Researcher: The target is VapC45 PIN like domain-containing protein: MANAALPAATTVQQPVLFIDRCAWSGKLGAALDTAGIPYVPHNRLFQHDTPDEVWLAAVKNNGWLILTRDQRIRYRINEHRALVEAKLMMFVLSQGGLTAEETGRIVCAAYTEIVRQSHITQPPALFSITRSGEVSRRKLST

The starting minibinder is: QKELISRLRQFLRDIEAYMRSLARNGKFEKLRRLYENLLKYAMPESRREIRRIYERVIREARRRQ

Here is the predicted structure of the unmutated complex.
């Protein structure tokens, strides 16, 4: 194994997924670990009962991409404002009833497109992830 | 484990930078609300460092008055 160092030009930066409690499970964490996807679960930093507008504001400068299952966050005034003011990029799993195993497969399948969108779309931005792993931008009033 | 410790440290550094920015811009009500929310809702292991950060930021802001 003579790969003592990769050339700096081939190093790929992988943005970190911050995983909202409603999307989190140990099985998701295991899938992300296997795929080499960096992540931070909400419960590493915050108590379970933390209001969304509180932790959204608190993580604004970390450069993390938000993964959640809460499809209604853009419709609640305090959470919507927090997302916009923090200039966050948020990805919402759009299908109800997903198992933890399905969630892991879907997120891992979508990660390449999540990264691509993070580089080409100006924050704040909101996206949905379908069961097939497709990523679609959603309307976000600013 | 090491990655999660590193991410906690990143979070705390970014919180300090944000608090300093709020103080520099005169946003002391927002700074206080951020601090109070973090003390209430951040994991207990971070509470002592968050308090130390806030006290440092406020002390420095008072010197500039």
């Amino acid at each position: 194994m003579a790969n003592a160092a990769l050339p700096a030009a081939t190093t790929v930066q992988q943005p970190v997924l911050f995983i909202d409690r409603c999307a989190w499970s140990g099985k998701l964490g295991a899938a992300l670990d296997t795929a080499g996807i960096p992540y931070v679960p909400h419960n590493r930093l915050f108590q379970h009962d933390t209001p969304d507008e509180v932790w959204l504001a608190a993580v604004k400068n970390n450069g993390w991409l938000i993964l959640t299952r809460d499809q209604r966050i853009r419709y609640r005034i305090n959470e919507h404002r927090a997302l916009v003011e923090a200039k966050l990029m948020m990805f919402v799993l759009s299908q109800g009833g997903l198992t933890a195993e399905e969630t892991g497969r879907i997120v891992c399948a979508a990660y390449t497109e999540i990264v691509r969108q993070s580089h080409i779309t100006q924050p704040p931005a909101l996206f949905s992830i379908t069961r097939s792993g497709e990523v679609s931008r959603r309307k976000l009033s600013t | 484990q090491k990655e999660l410790i590193s991410r906690l440290r990143q979070f705390l550094r970014d919180i300090e930078a944000y608090m300093r920015s709020l103080a520099r811009n005169g946003k002391f009500e927002k700074l206080r609300r951020l601090y109070e929310n973090l003390l209430k809702y951040a994991m207990p292991e971070s509470r002592r460092e968050i308090r130390r950060i806030y006290e440092r930021v406020i002390r420095e802001a008072r010197r500039r008055q």

Modeller: All structures and binding outcomes here are computed predictions, not measurements.

Researcher: How does the first trial fare, with the binder mutations Tyr41Asn in helix 2 and Met43Asp in the following loop?

Modeller: Predicted binding is greatly reduced. Originally, Tyr41 lies against the target's Asp49, Thr50, Pro51 and Val54, and Met43 against its Leu45, Phe46 and Gln47. The mutant cannot be placed reliably, perhaps because small polar side chains cannot replace that packing. The starting design remains the template.

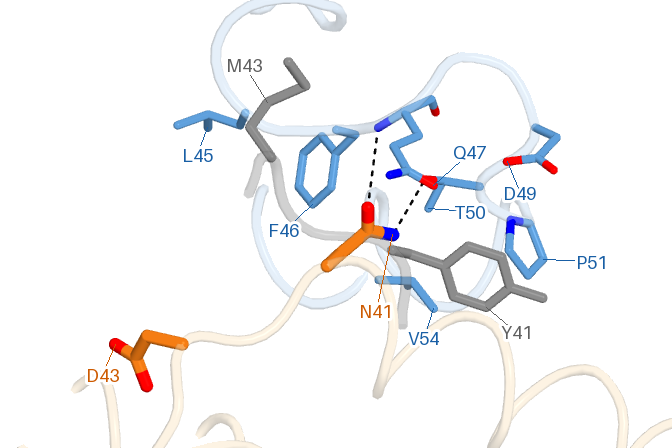
Tyr41Asn and Met43Asp, with old side chains gray, new ones orange and target residues, including Leu45, Phe46 and Pro51, blue. The close-ups each come from a single predicted structure, whose polar contacts are dashed; the text goes by what most predictions agree on, which may be fewer bonds.

Researcher: What about Ile15Gln in helix 1 with Lys30His in helix 2?

Modeller: The pair underperforms in silico. Position 15 trades packing against the target's Ala58 for a hydrogen bond to its backbone, while position 30 makes no lasting contact either way. Losing nonpolar contact may be the cost, though neither mutation is isolated.

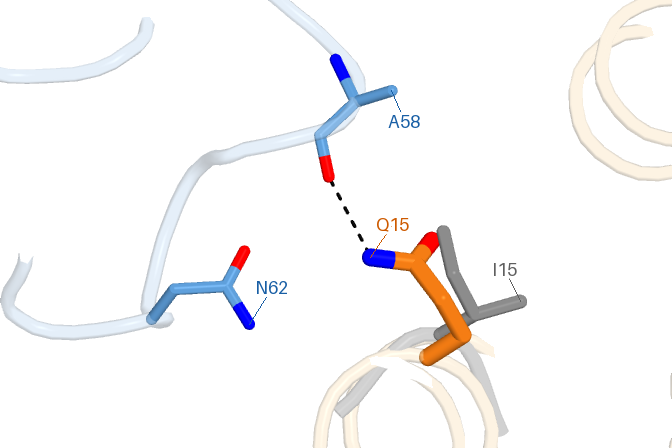
Ile15Gln beside the target's Ala58 and Asn62.

Researcher: And Leu4Phe in helix 1 with Met43Glu?

Modeller: That comes out far behind in the prediction, with no dependable binding arrangement. Leu4 only grazes the target, whereas Met43 covers its hydrophobic Leu45 and Phe46. A negative charge probably suits that patch poorly, although Phe4 may contribute.

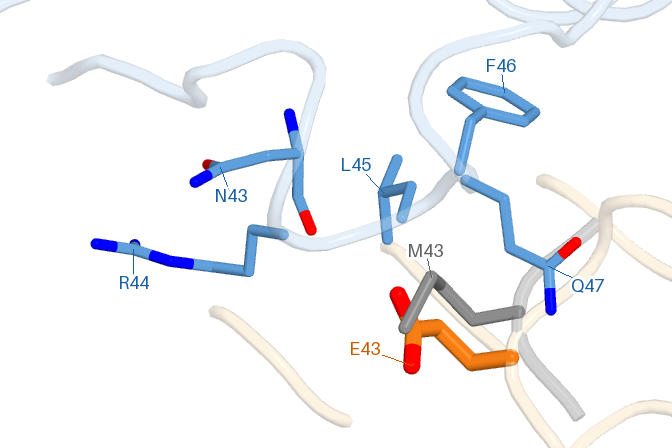
Met43Glu with target residues Asn43 through Gln47.

Researcher: What does Ala42Thr do alone, in the loop?

Modeller: It outperforms the template in silico and is carried forward. Alanine hardly reaches the target's Phe46, while the larger threonine rests against it, plausibly filling spare room. Elsewhere, the binder's Leu4 settles against target Val40 and Arg44, though its Glu45 loses a salt bridge to that arginine.

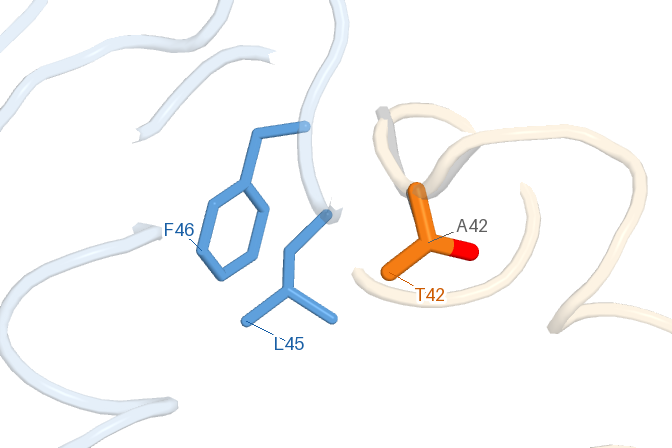
Ala42Thr beside the target's Leu45 and Phe46.

Researcher: What happens with Phe11Val in helix 1?

Modeller: Predicted binding is sharply reduced. The ring nestles among the target's Leu45, Phe46, Ala58, Val59 and Trp64. With valine, no convincing complex emerges, suggesting it is too small to fill this hydrophobic pocket.

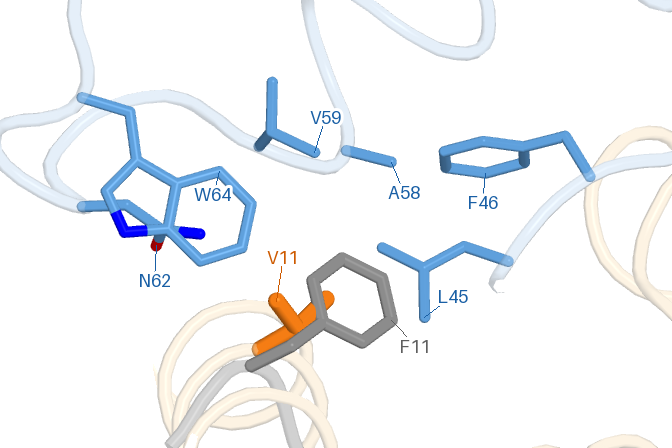
Phe11Val with the target's Leu45, Phe46, Ala58, Val59 and Trp64.

Researcher: How about Leu38Val in helix 2 with Arg47Gln in helix 3?

Modeller: They come out behind in the prediction. Before and after, binder positions 38 and 47 merely brush the target's Ala58 and Gln47, respectively. Hydrogen bonds are both gained and lost elsewhere, so the contacts offer no clear explanation.

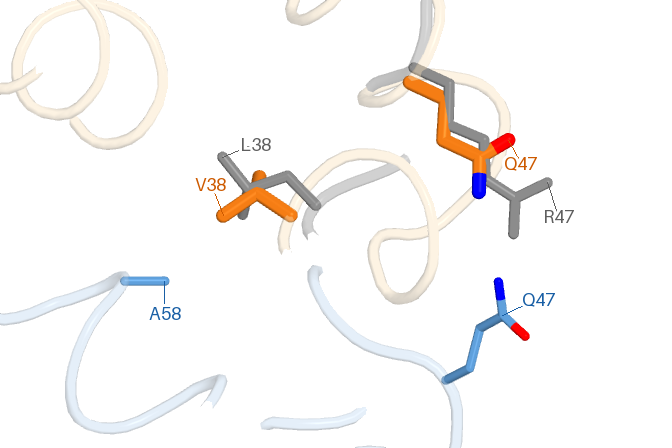
Arg47Gln and Leu38Val with the target's Gln47 and Ala58.

Researcher: And Leu4Asp with Asp14Gly, both in helix 1?

Modeller: Predicted binding is improved, and this becomes the template. Position 4 gives up the target's Val40 but forms a salt bridge with its positively charged Arg44, and the binder's Glu45 regains its own. Position 14 exchanges contacts with target Asn61 and Asn62 for a backbone hydrogen bond to Asn61. Either mutation could be responsible.

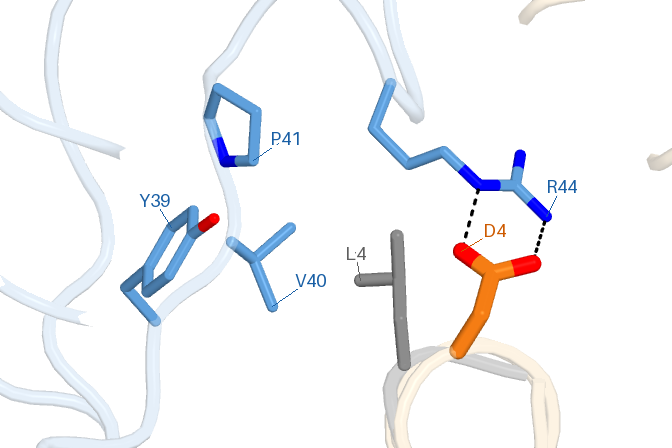
Leu4Asp with the target's Tyr39, Val40, Pro41 and Arg44.

Researcher: What do Gln10Glu and Arg20Ile do in that same helix?

Modeller: Predicted binding is essentially unchanged, so neither is kept. Glutamate, similar in shape to glutamine, still hydrogen-bonds with the target's Asn62 and Trp64. Neither residue at position 20 engages the target steadily.

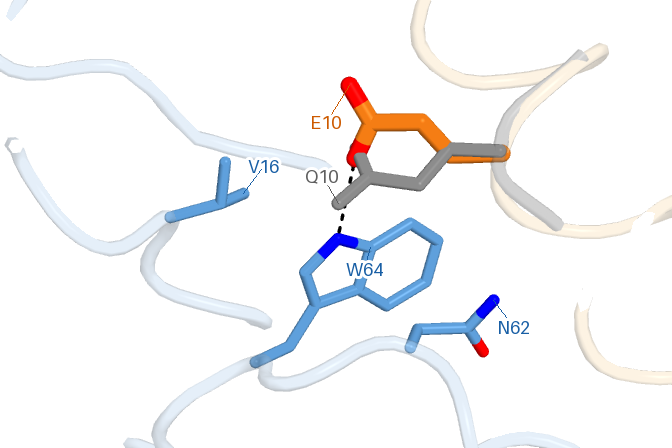
Gln10Glu with the target's Val16, Asn62 and Trp64.

Researcher: How does Arg7Gln in helix 1 fare with Glu45Leu in helix 3?

Modeller: About level in silico, so the template stays. Position 7 leaves the target's Val16, keeps Val40, and adds hydrogen bonds to Arg44 and the Tyr39 backbone. The binder's new Leu45 cannot form the salt bridge to Arg44. Gains and losses may cancel.

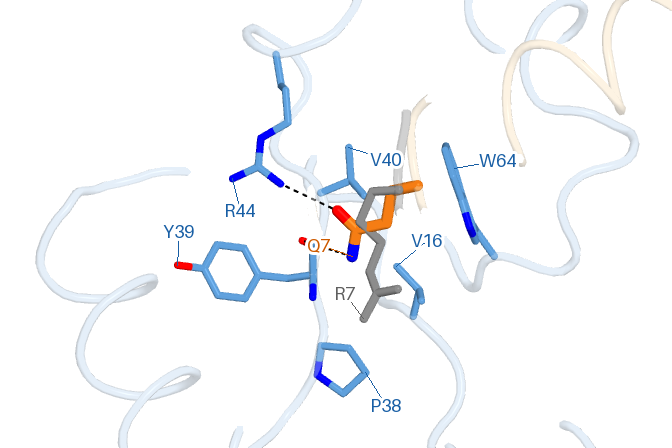
Arg7Gln with the target's Val16, Tyr39, Val40 and Arg44.

Researcher: What about Leu8Arg in helix 1 and Leu34Phe in helix 2?

Modeller: The prediction hardly moves. Position 8 still only skims the target, while Phe34 reaches its Ala57 and Ala58, which leucine does not. That gain may be offset, since the binder's Ile15 loses its packing and Glu45 its salt bridge.

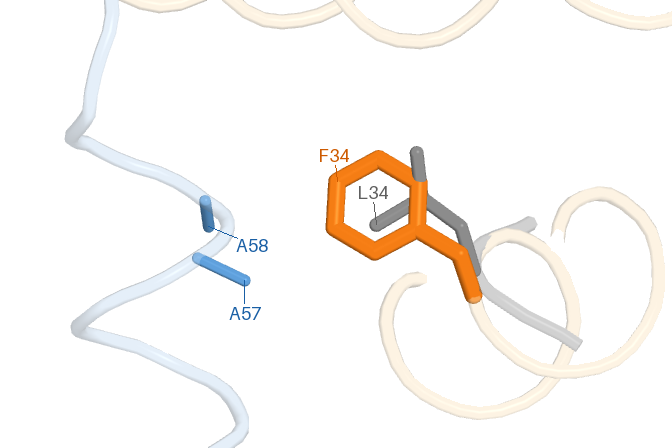
Leu34Phe beside the target's Ala57 and Ala58.

Researcher: And Gln10Glu paired with Ala17Glu, further along helix 1?

Modeller: They roughly match the template in silico. Glu10 retains hydrogen bonding with the target's Asn62 and Trp64. The longer Glu17 leans on target Asn61, which alanine scarcely meets, without evident benefit.

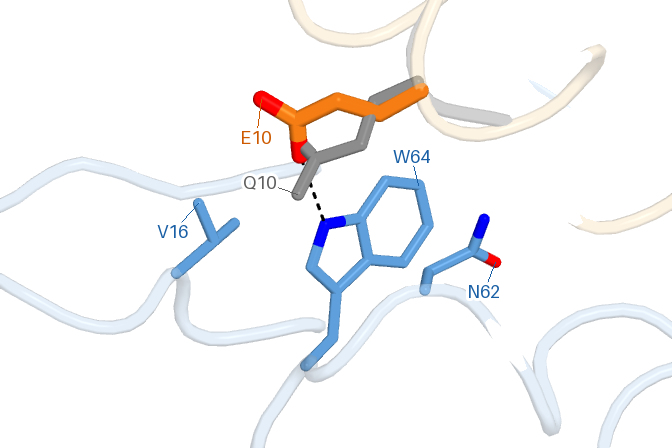
Gln10Glu near target residues Val16, Asn62 and Trp64.

Researcher: What does Asn37Asp do in helix 2?

Modeller: It leaves predicted binding about the same. These similarly sized side chains both sit against the target's Val54, so the added charge appears tolerated.

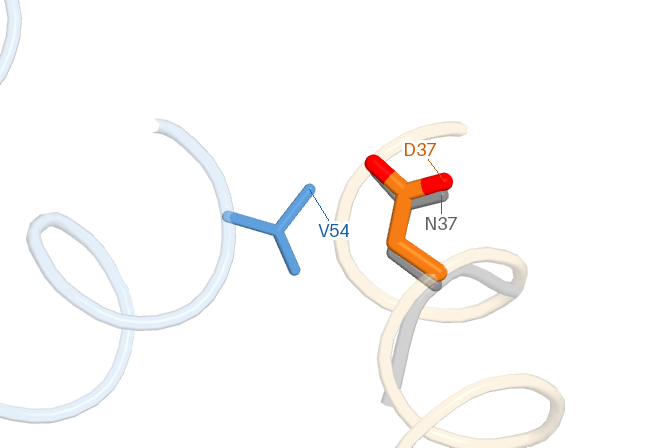
Asn37Asp beside the target's Val54.

Researcher: How about Gln10Leu with Met43Tyr?

Modeller: They come out about even in the prediction. Leu10 touches the target's Asn62 and Trp64 without glutamine's hydrogen bonds. Tyr43 loses methionine's backbone pairing with target Leu45, but preserves its packing, adds Arg44, and hydrogen-bonds to the backbone of Asn43 and Phe46. An aromatic ring seems an adequate cover for this patch.

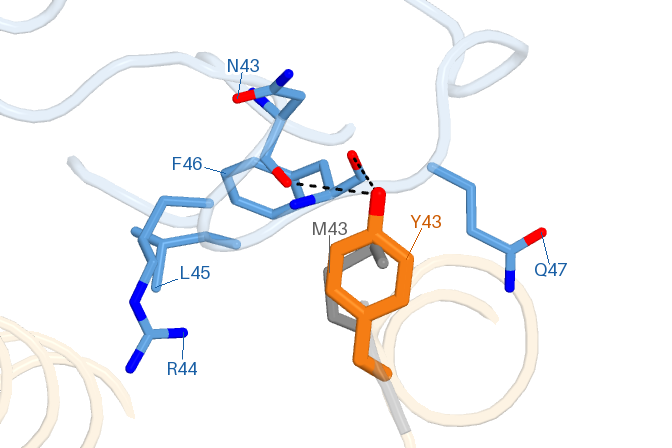
Met43Tyr with target residues Asn43 through Gln47.

Researcher: And if Met43Tyr comes with Tyr41Trp?

Modeller: Predicted binding is practically unchanged. Like tyrosine, Trp41 pairs its backbone with the target's Gln47 and lies along Asp49, Thr50 and Pro51, while Tyr43 repeats its contacts from the previous trial. Either broad ring apparently serves at position 41.

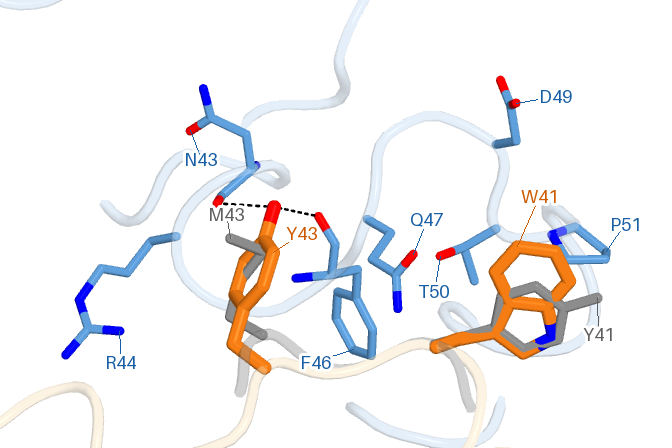
Tyr41Trp and Met43Tyr with target residues including Phe46, Gln47 and Pro51.

Researcher: What does Gln10Glu do by itself?

Modeller: It performs much like the template in silico. Hydrogen bonding to the target's Asn62 and Trp64 persists, as does packing against Trp64, suggesting that a negative charge matters little here.

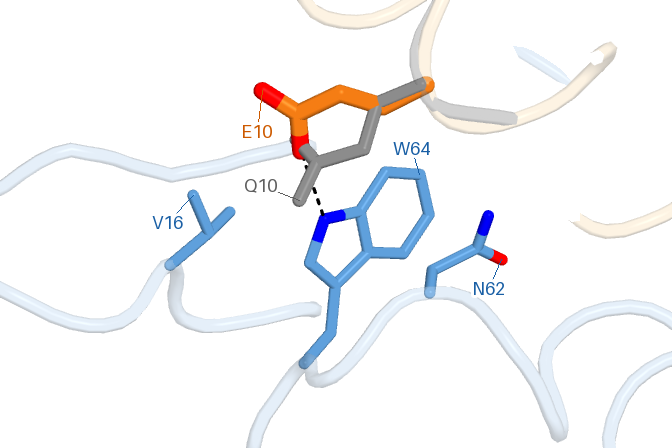
Gln10Glu alongside the target's Val16, Asn62 and Trp64.

Researcher: And the opposite charge, Gln10Arg, with Leu38Ile?

Modeller: Neither ahead nor behind in the prediction. Arg10 loses the hydrogen bond to the target's Trp64 but still contacts it and Asn62. Ile38 closes in on target Ala58 as the binder's Ile15 lets go, possibly an even exchange.

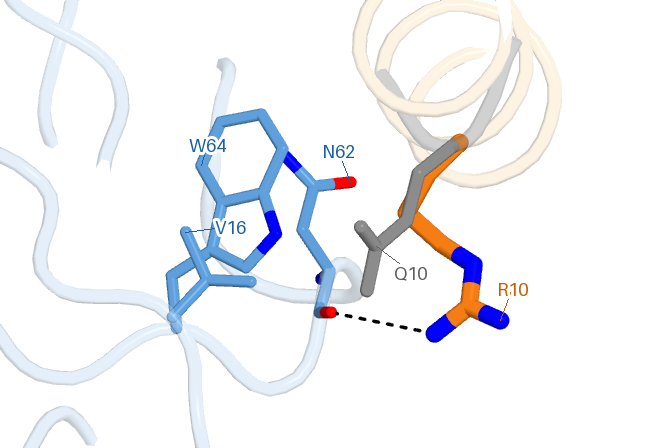
Gln10Arg with the target's Val16, Asn62 and Trp64.

Researcher: What about Ala17Lys with Leu38Phe?

Modeller: Predicted binding holds about steady. Where the old residues make only glancing contact, Lys17 meets the target's Asn61 and Phe38 its Val54 and Ala58. The contacts do not explain why this extra packing brings no gain.

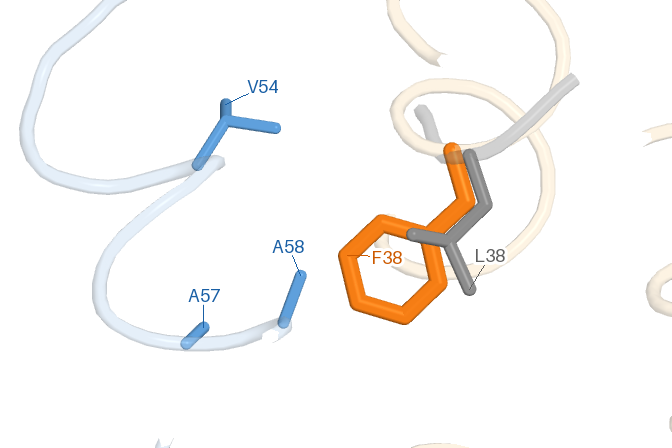
Leu38Phe with the target's Val54, Ala57 and Ala58.

Researcher: Which design is best overall?

Modeller: The template carrying Leu4Asp, Asp14Gly and Ala42Thr, which far outperforms the start in silico and has a confidently modelled interface: QKEDISRLRQFLRGIEAYMRSLARNGKFEKLRRLYENLLKYTMPESRREIRRIYERVIREARRRQ

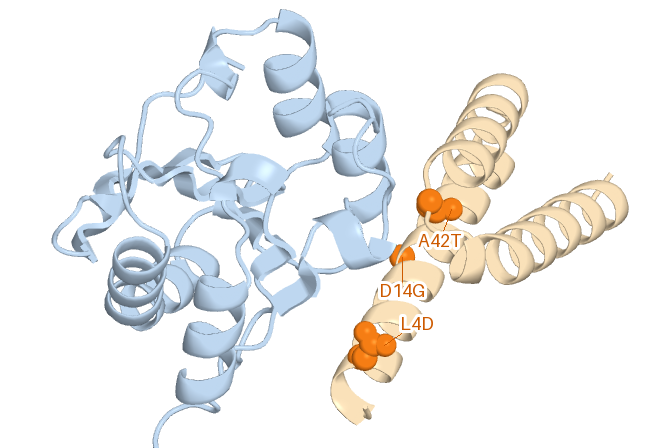
The final complex, with the target pale blue, the binder pale orange and the changed side chains as orange spheres.

Researcher: So what does this target want from a binder?

Modeller: The predictions favor a hydrophobic center with polar contacts around it. On the binder, that means phenylalanine at 11 for the pocket around target Leu45 and Phe46, threonine at 42 against Phe46, a broad aromatic at 41, and methionine or tyrosine at 43. They also favor aspartate at 4, facing target Arg44, together with glycine at 14, and possibly a nonpolar side chain at 15.

Binder position 10 accepts varied chemistry, and added packing from 17, 34 or 38 shows no predicted advantage in these combinations. The clearest thing to avoid is shrinking Phe11. Paired mutations also argue, less directly, against an acid at 43 or a small polar residue at 41.